Changing a minibinder against a Halteria grandinella TLDc domain-containing protein

The target, possibly one domain of the full protein, is: MKLSVDEYSNYIPNQGTKSTIVSYEQFSKIWMMLPEHVRIRNAELIYSAHTEGFNLQSLYNICSEYKYDYKFSLLLIQTKKNQIFGAFIDDVIRLHIRGYLGSQDCFVFTVQPNVRVFYETGQNMRYLLGEMTYFQIGGEGDGPAIWVNERLERGHSNKSATFGNEILTLGQRHIDDTFDIHNLEVFIL

The starting binder, with 66 residues, is: MTQQERLARFLTGGNEELAQRLLELSEEYDRQMEEGRERGEDFKNSPASRAIKRAIRDLFREIFRR

The two are predicted to dock like this:
Amino acid sequence: MKLSVDEYSNYIPNQGTKSTIVSYEQFSKIWMMLPEHVRIRNAELIYSAHTEGFNLQSLYNICSEYKYDYKFSLLLIQTKKNQIFGAFIDDVIRLHIRGYLGSQDCFVFTVQPNVRVFYETGQNMRYLLGEMTYFQIGGEGDGPAIWVNERLERGHSNKSATFGNEILTLGQRHIDDTFDIHNLEVFIL
Amino acid sequence: MTQQERLARFLTGGNEELAQRLLELSEEYDRQMEEGRERGEDFKNSPASRAIKRAIRDLFREIFRR
Repeated sequence: MKLSVDEYSNYIPNQGTKSTIVSYEQFSKIWMMLPEHVRIRNAELIYSAHTEGFNLQSLYNICSEYKYDYKFSLLLIQTKKNQIFGAFIDDVIRLHIRGYLGSQDCFVFTVQPNVRVFYETGQNMRYLLGEMTYFQIGGEGDGPAIWVNERLERGHSNKSATFGNEILTLGQRHIDDTFDIHNLEVFIL
Repeated sequence: MTQQERLARFLTGGNEELAQRLLELSEEYDRQMEEGRERGEDFKNSPASRAIKRAIRDLFREIFRR
């Protein structure tokens, strides 16, 4: 028996219903952006700043438990202006003093107000950097696509060379690339 | 419900063999990641990792061919 592409595309993990940032419909759209070797995995919501705290060290502590399980990360950010965007990262969001993590499977995306995906360009390997007082995704060009501070409360978005992305807080008529975080979630895949 | 059972339900209406093949490829990926880590090698960015990813994609395409 053969399944249509539409039937296969409906394989969406139930853990998506636990998000307070995206609807299950929005989660499904994100899921279909993932490469096939990731889409066959389950998802587990392991971090929500509302529940686990607005603290980068707490995020690192929880995520680092998966360091040797060879997992992927799906990051969701909802701003206080109700913009929703994130990243898929081929690694765990963790403190790593030896430079960037991730691979060419990484991408950044927006969900609200519009759905856009920005796959890596091949210009550099600067996918994920986990520092003591911030983490960032992407680099070069105008700067990282996503930069988030130590308290997980504030960040900024730039047009990165890594992903060729537009500023992810789209819908701005102005040059304000900073955002205040309402919630931040991480799924391990 | 197990990951194999979920895949079987969506892919073939209960085809455990296809679901098992996909899971075996996924487990092989994880196994080679571990071996690479133990040897200080970057499997993630290697031709071998790309080959496994391609095998998974090709299996999906075979299943959806009409």

The binder has three helices. Helix 1 lies against target N10, Y11 and I40. Helix 2 reaches target R41, Y68 and Y70, and the following loop meets target D90 and D91. Helix 3 covers target E36 and H37, pairs with target D105 and ends near the target's N-terminus. All structures and binding effects here are computed, and none has been measured.

Each variant is built on the current lead, initially the starting binder, and compared with it. Changes always refer to the binder.

I63W, near the end of helix 3, ranks lower. The isoleucine only grazes target K2 and L3, and the tryptophan finds no lasting partner, so its larger ring appears to add bulk without adding interface.

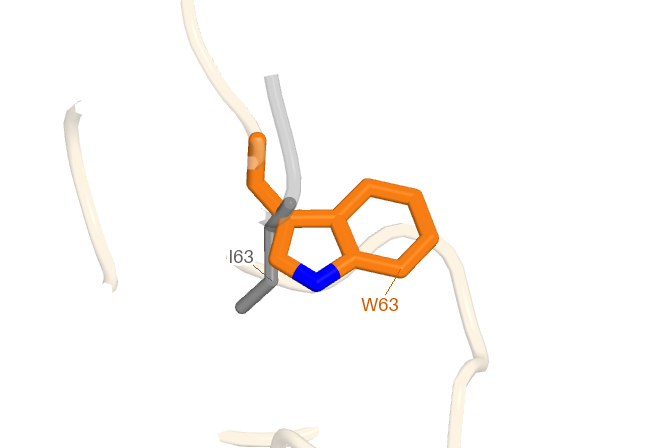
I63W is shown with no target residue near enough to draw; close-ups use gray for old side chains, orange for new ones and blue for the target. Dashes in these pictures mark polar contacts in a single prediction; only those that persist from model to model count as bonds in the text.

K53S, I63T and F64Y together, all in helix 3, are predicted to weaken binding greatly. In the lead, binder K53 lies against target H37 and forms a salt bridge with D105, while binder F64 rests on target L3 and Y8. Serine cannot supply that charge, and the other changes make the helix end more polar. The variant cannot be placed reliably on the target, so these remain possible causes only.

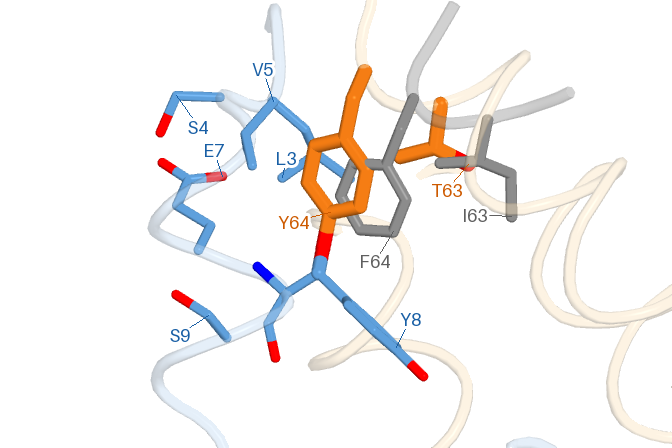
F64Y and I63T are shown near target L3, V5, E7 and Y8.

With L22F in helix 2 and I63F and R65N in helix 3, computed binding goes down sharply. The original residues only brush the target, at I40, L3 and K2. Again no trustworthy bound arrangement emerges, and those faint contacts do not explain the loss.

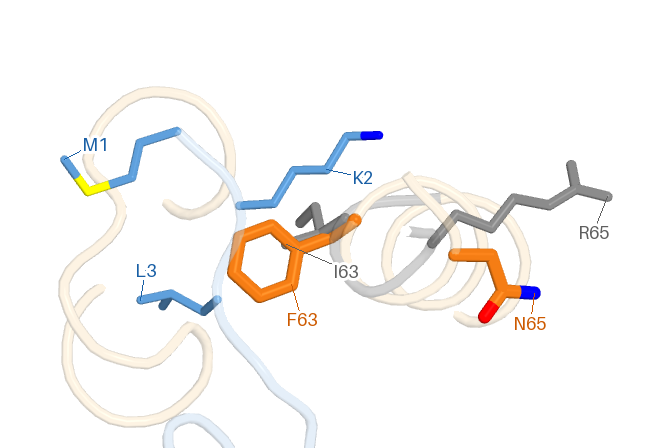
R65N and I63F are shown near target M1, K2 and L3, with the variant overlaid on the lead's pose.

R6L, in helix 1, ranks about level with the lead. The arginine has no stable partner, whereas leucine settles against target I40, R41 and N42. The binder shifts, however, and loses packing on target N10 and E36, which may cancel the gain. The change is not kept.

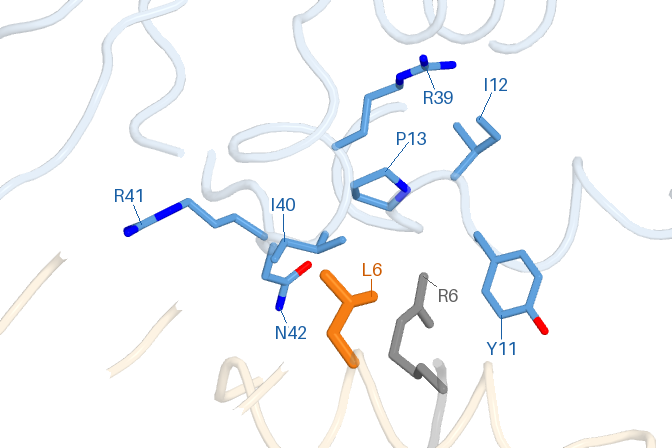
R6L is shown with target Y11, I40, R41 and N42.

I63Y is predicted to be harmless but brings no gain. Tyrosine rests on target M1, and its backbone hydrogen bonds to that of target L3. Since it is tolerated, the tryptophan result cannot reflect a general dislike of rings here. The lead keeps I63.

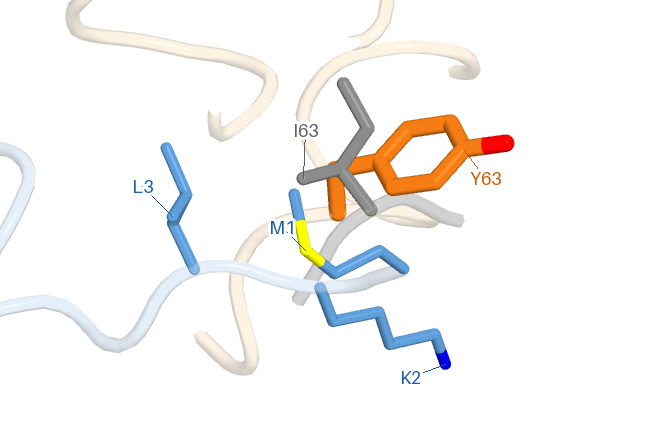
I63Y is shown beside target M1, K2 and L3.

The combination of L7Q and R9M in helix 1 with I56F in helix 3 is predicted to strengthen binding. Binder L7 offers only nonpolar contact with target Y11 and I40. Glutamine stays against I40 and adds hydrogen bonds to target Y11 and the R39 backbone, suiting a spot that mixes greasy and polar groups. Methionine reaches target L3, where the arginine had no regular partner, and phenylalanine presents a broader face to target E36 and H37.

The binder also repositions, bringing its Q4 and L22 onto target I40 and its Y29 onto target H37. No change can be credited alone, and all three pass into the new lead.

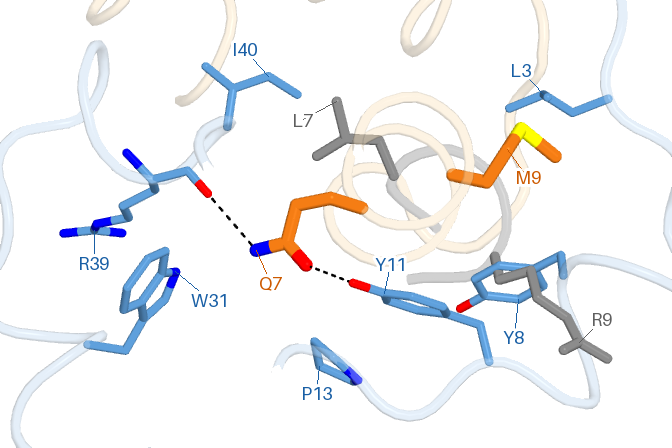
L7Q and R9M are shown with target L3, Y11, R39 and I40, with the earlier binder overlaid on the variant's pose.

M33A, in helix 2, leaves computed binding essentially unchanged. Alanine still touches target Y70, suggesting that the methionine's length is dispensable. The lead retains M33.

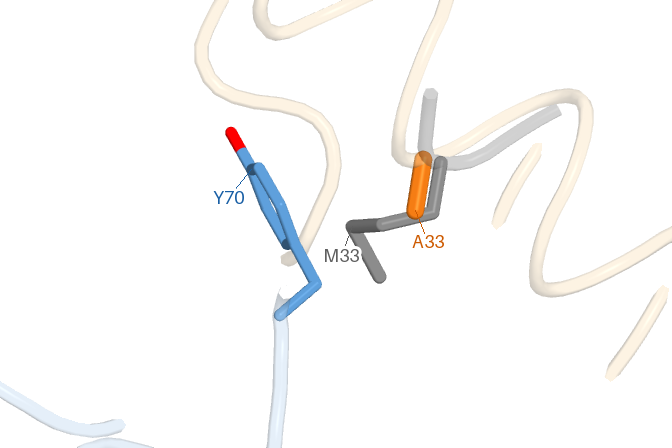
M33A is shown against target Y70.

N45T, in the loop before helix 3, is predicted to be neutral. Both residues merely skim target S103 and Q104, as fits a peripheral position. Binder K44 gains a backbone hydrogen bond to target Q104 while helix 1 loses some packing, and the change is not adopted.

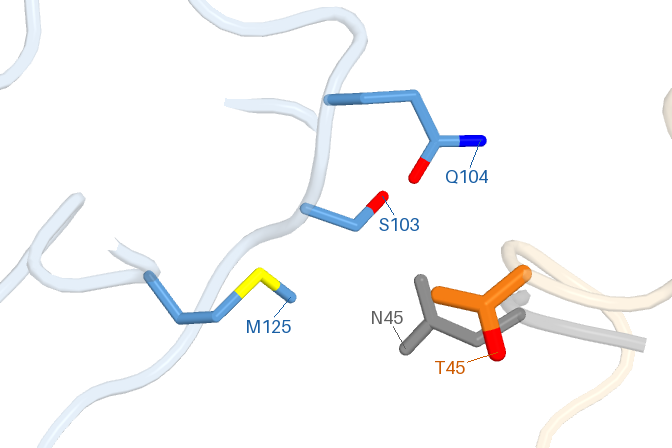
N45T is shown near target S103, Q104 and M125.

Q3K, at the start of helix 1, ranks higher. Glutamine sits against target N42 and hydrogen bonds to it. Lysine holds N42 through its backbone and lays its long side chain on target Y11. Binder Q7 also gains hydrogen bonds to target Y11 and N14, although binder F10 leaves target Y8 and Y11. No salt bridge appears, so a better seating of helix 1 is a plausible explanation. This variant becomes the current lead.

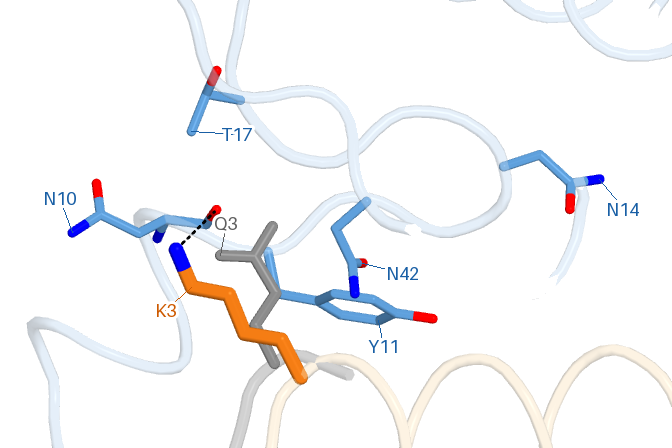
Q3K is shown with target N10, Y11, N14 and N42.

R6Y and L11D in helix 1, combined with M33D in helix 2, are predicted to be very harmful. Position 6 moves from target Y11 to I40, and position 33 trades packing on target Y70 for a salt bridge with K71. Aspartate at 11 loses the leucine's contact with target I40, as might be expected for a charge facing a hydrocarbon side chain. The binder shifts and its Q7 loses hydrogen bonds to target Y11, but the blame cannot be divided among the changes.

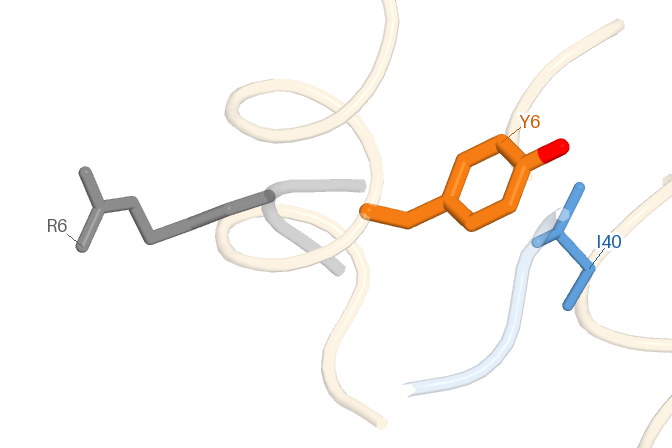
R6Y is shown near target I40, with the lead overlaid on the variant's pose.

A variant carrying R6S, Q7N and R37P is inferior by the score. Serine gives up the arginine's contact with target Y11. The shorter amide at 7 hydrogen bonds to target N42 and the I40 and R41 backbone, in place of Y11, N14 and R39. In helix 2, proline loses the arginine's packing on target Y68 and Y70 and its hydrogen bond to Y70, and may distort the helix too. Any of these could contribute as the binder moves.

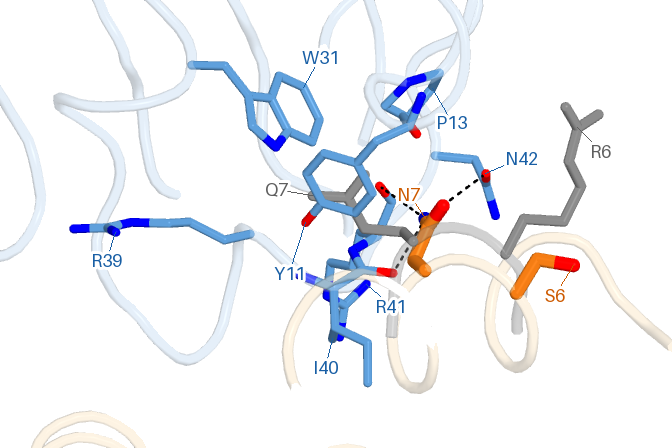
Q7N and R6S are shown with target Y11, I40, R41 and N42.

K3E makes no appreciable difference to computed binding. Glutamate lies against target Y11 and N42 and hydrogen bonds to Y11, so a positive charge seems unnecessary here. Binder Q7 loses its hydrogen bonds to target N14 while binder F10 returns to target Y11, suggesting that helix 1 has comparably good alternative arrangements. K3 stays.

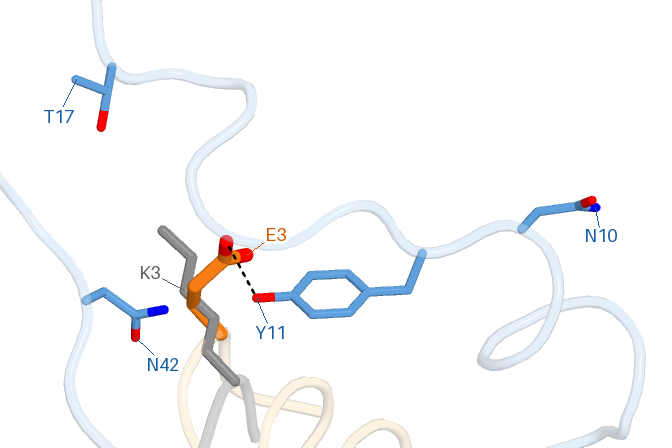
K3E is shown with target N10, Y11, T17 and N42.

R6L, now on the current lead, ranks about the same as that lead. Leucine preserves the arginine's contact with target Y11 and adds E7. Binder M9 and F10 gain packing on target Y8 and Y11 respectively, while binder Q7 lets go of target N14. This looks like an even trade, and R6 remains.

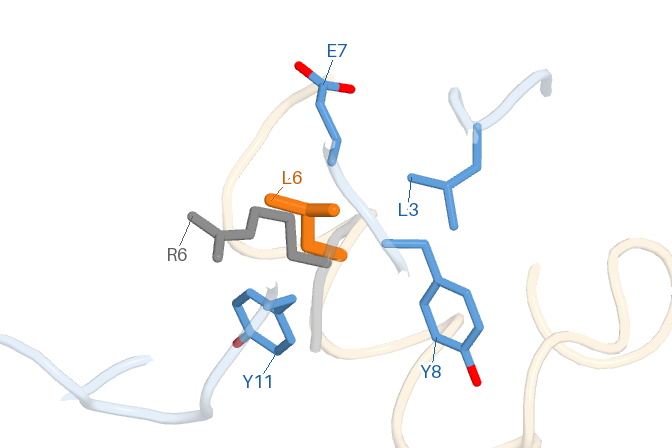
R6L is shown with target L3, E7, Y8 and Y11.

M33K is predicted to weaken binding markedly. Lysine keeps the methionine's contact with target Y70 and adds a salt bridge to D90, but the binder shifts and its R6 leaves target Y11. Given that alanine is tolerated, the charge may be the trouble, perhaps because it competes with binder K44 near target D90. A new salt bridge does not guarantee a better design.

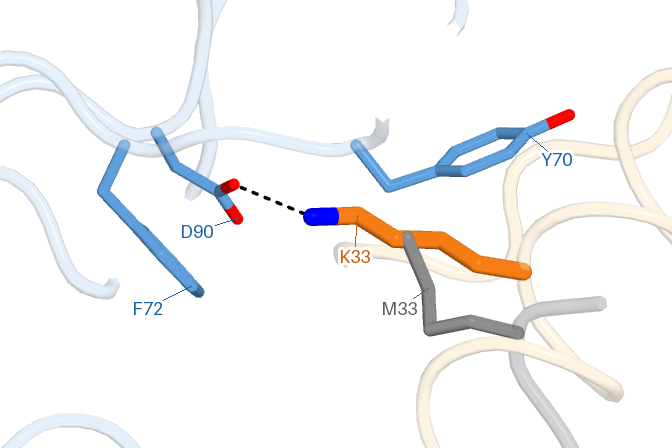
M33K is shown with target Y70, F72 and D90.

L11M, F56N and F60I together rank far lower. Methionine keeps the leucine's contact with target I40 and adds R39. In helix 3, asparagine still meets target E36 and H37, while isoleucine retains E36 but loses R39. Replacing both aromatic rings with smaller groups probably leaves this patch less well covered, though the changes are not separated here.

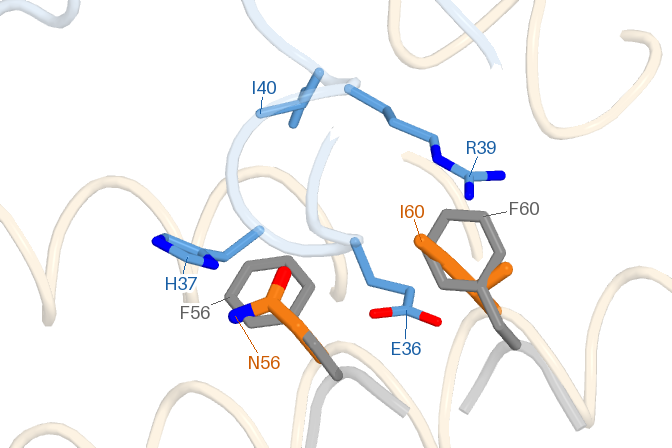
F56N and F60I are shown against target E36, H37, R39 and I40.

F56M alone sends computed binding down steeply. Methionine touches the same target residues, E36 and H37, but the binder moves and its Y29 loses target F72. A rigid, flat ring may brace this region in a way a flexible chain cannot. Binder Q7 also loses target N14, but that happens in neutral variants too and is unlikely to be the whole cause.

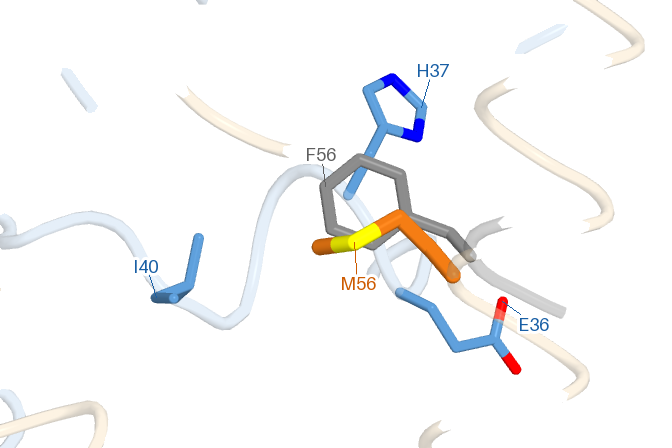
F56M is shown against target E36, H37 and I40.

L23W, M33P and R37Y, all in helix 2, are far inferior by the score. Tryptophan loses the leucine's faint contact with target I40, proline hardly reaches target Y70, and tyrosine replaces none of the arginine's interactions with target Y68 and Y70. Proline also lacks the backbone NH that a helix relies on, so distortion may add to the lost contacts as the binder shifts.

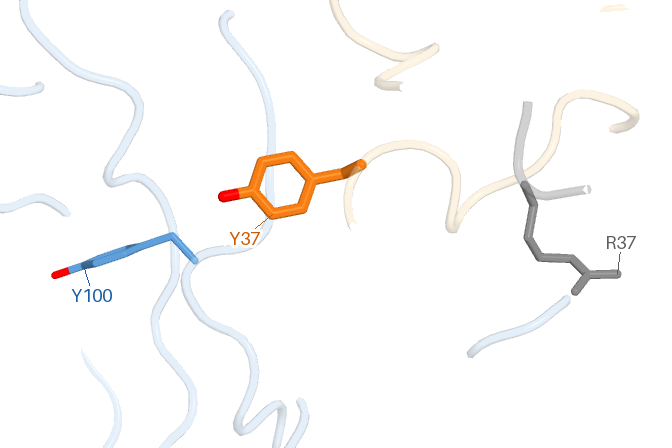
R37Y is shown near target Y100, with the lead overlaid on the variant's pose.

With Q4T, S26G and R37E, the design ranks lower. Threonine swaps packing on target I40 for a hydrogen bond to N42, and glycine loses the serine's contact with I40. Glutamate only grazes target Y68 and Y70, lacking the arginine's reach and hydrogen-bond donors. The binder shifts, and reduced coverage of either patch could account for the result.

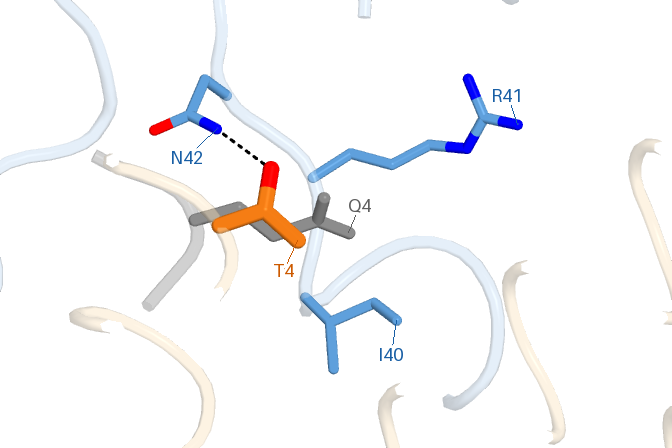
Q4T is shown with target I40, R41 and N42.

The best design overall carries Q3K, L7Q, R9M and I56F. It ranks far above the start and has a confidently predicted interface.

Its sequence is: MTKQERQAMFLTGGNEELAQRLLELSEEYDRQMEEGRERGEDFKNSPASRAIKRAFRDLFREIFRR

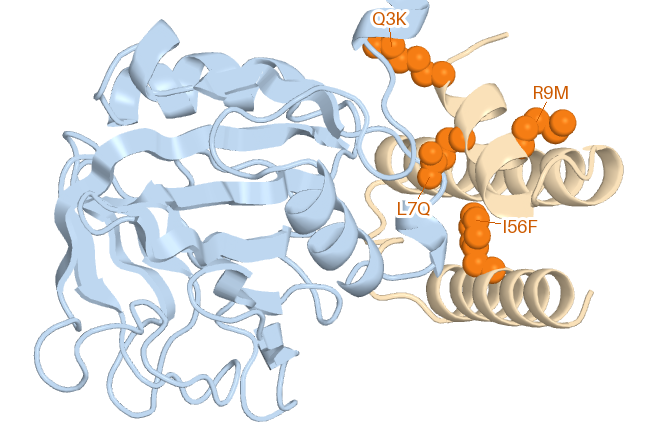
The final complex is shown with the target in pale blue, the binder in pale orange and the side chains that differ from the start as orange spheres.

For this target, the predictions favor a binder that surrounds target I40, here with binder Q4, Q7, L11, L22 and S26. Glutamine at binder position 7 adds hydrogen bonds to target Y11 and R39, though its benefit is never isolated. Position 3 does well with a long side chain of either charge against target Y11, and position 6 accepts arginine or leucine.

Over target E36 and H37, the predictions favor phenylalanine at binder position 56, flanked by Y29 and F60. They also support keeping binder R37 against target Y68 and Y70, although it is only ever replaced alongside other changes. Binder D30, K44 and K53 supply salt bridges to target R41, D91 and D105 respectively, but are not tested individually.

Binder position 33 appears best left nonpolar, as methionine or alanine. The predictions argue against lysine there, methionine at 56 and tryptophan at 63, and less directly against aspartate at 11 and proline in helix 2. Extra contacts at the edge offer little by themselves, and a new interaction is worth judging by what happens to the rest of the interface.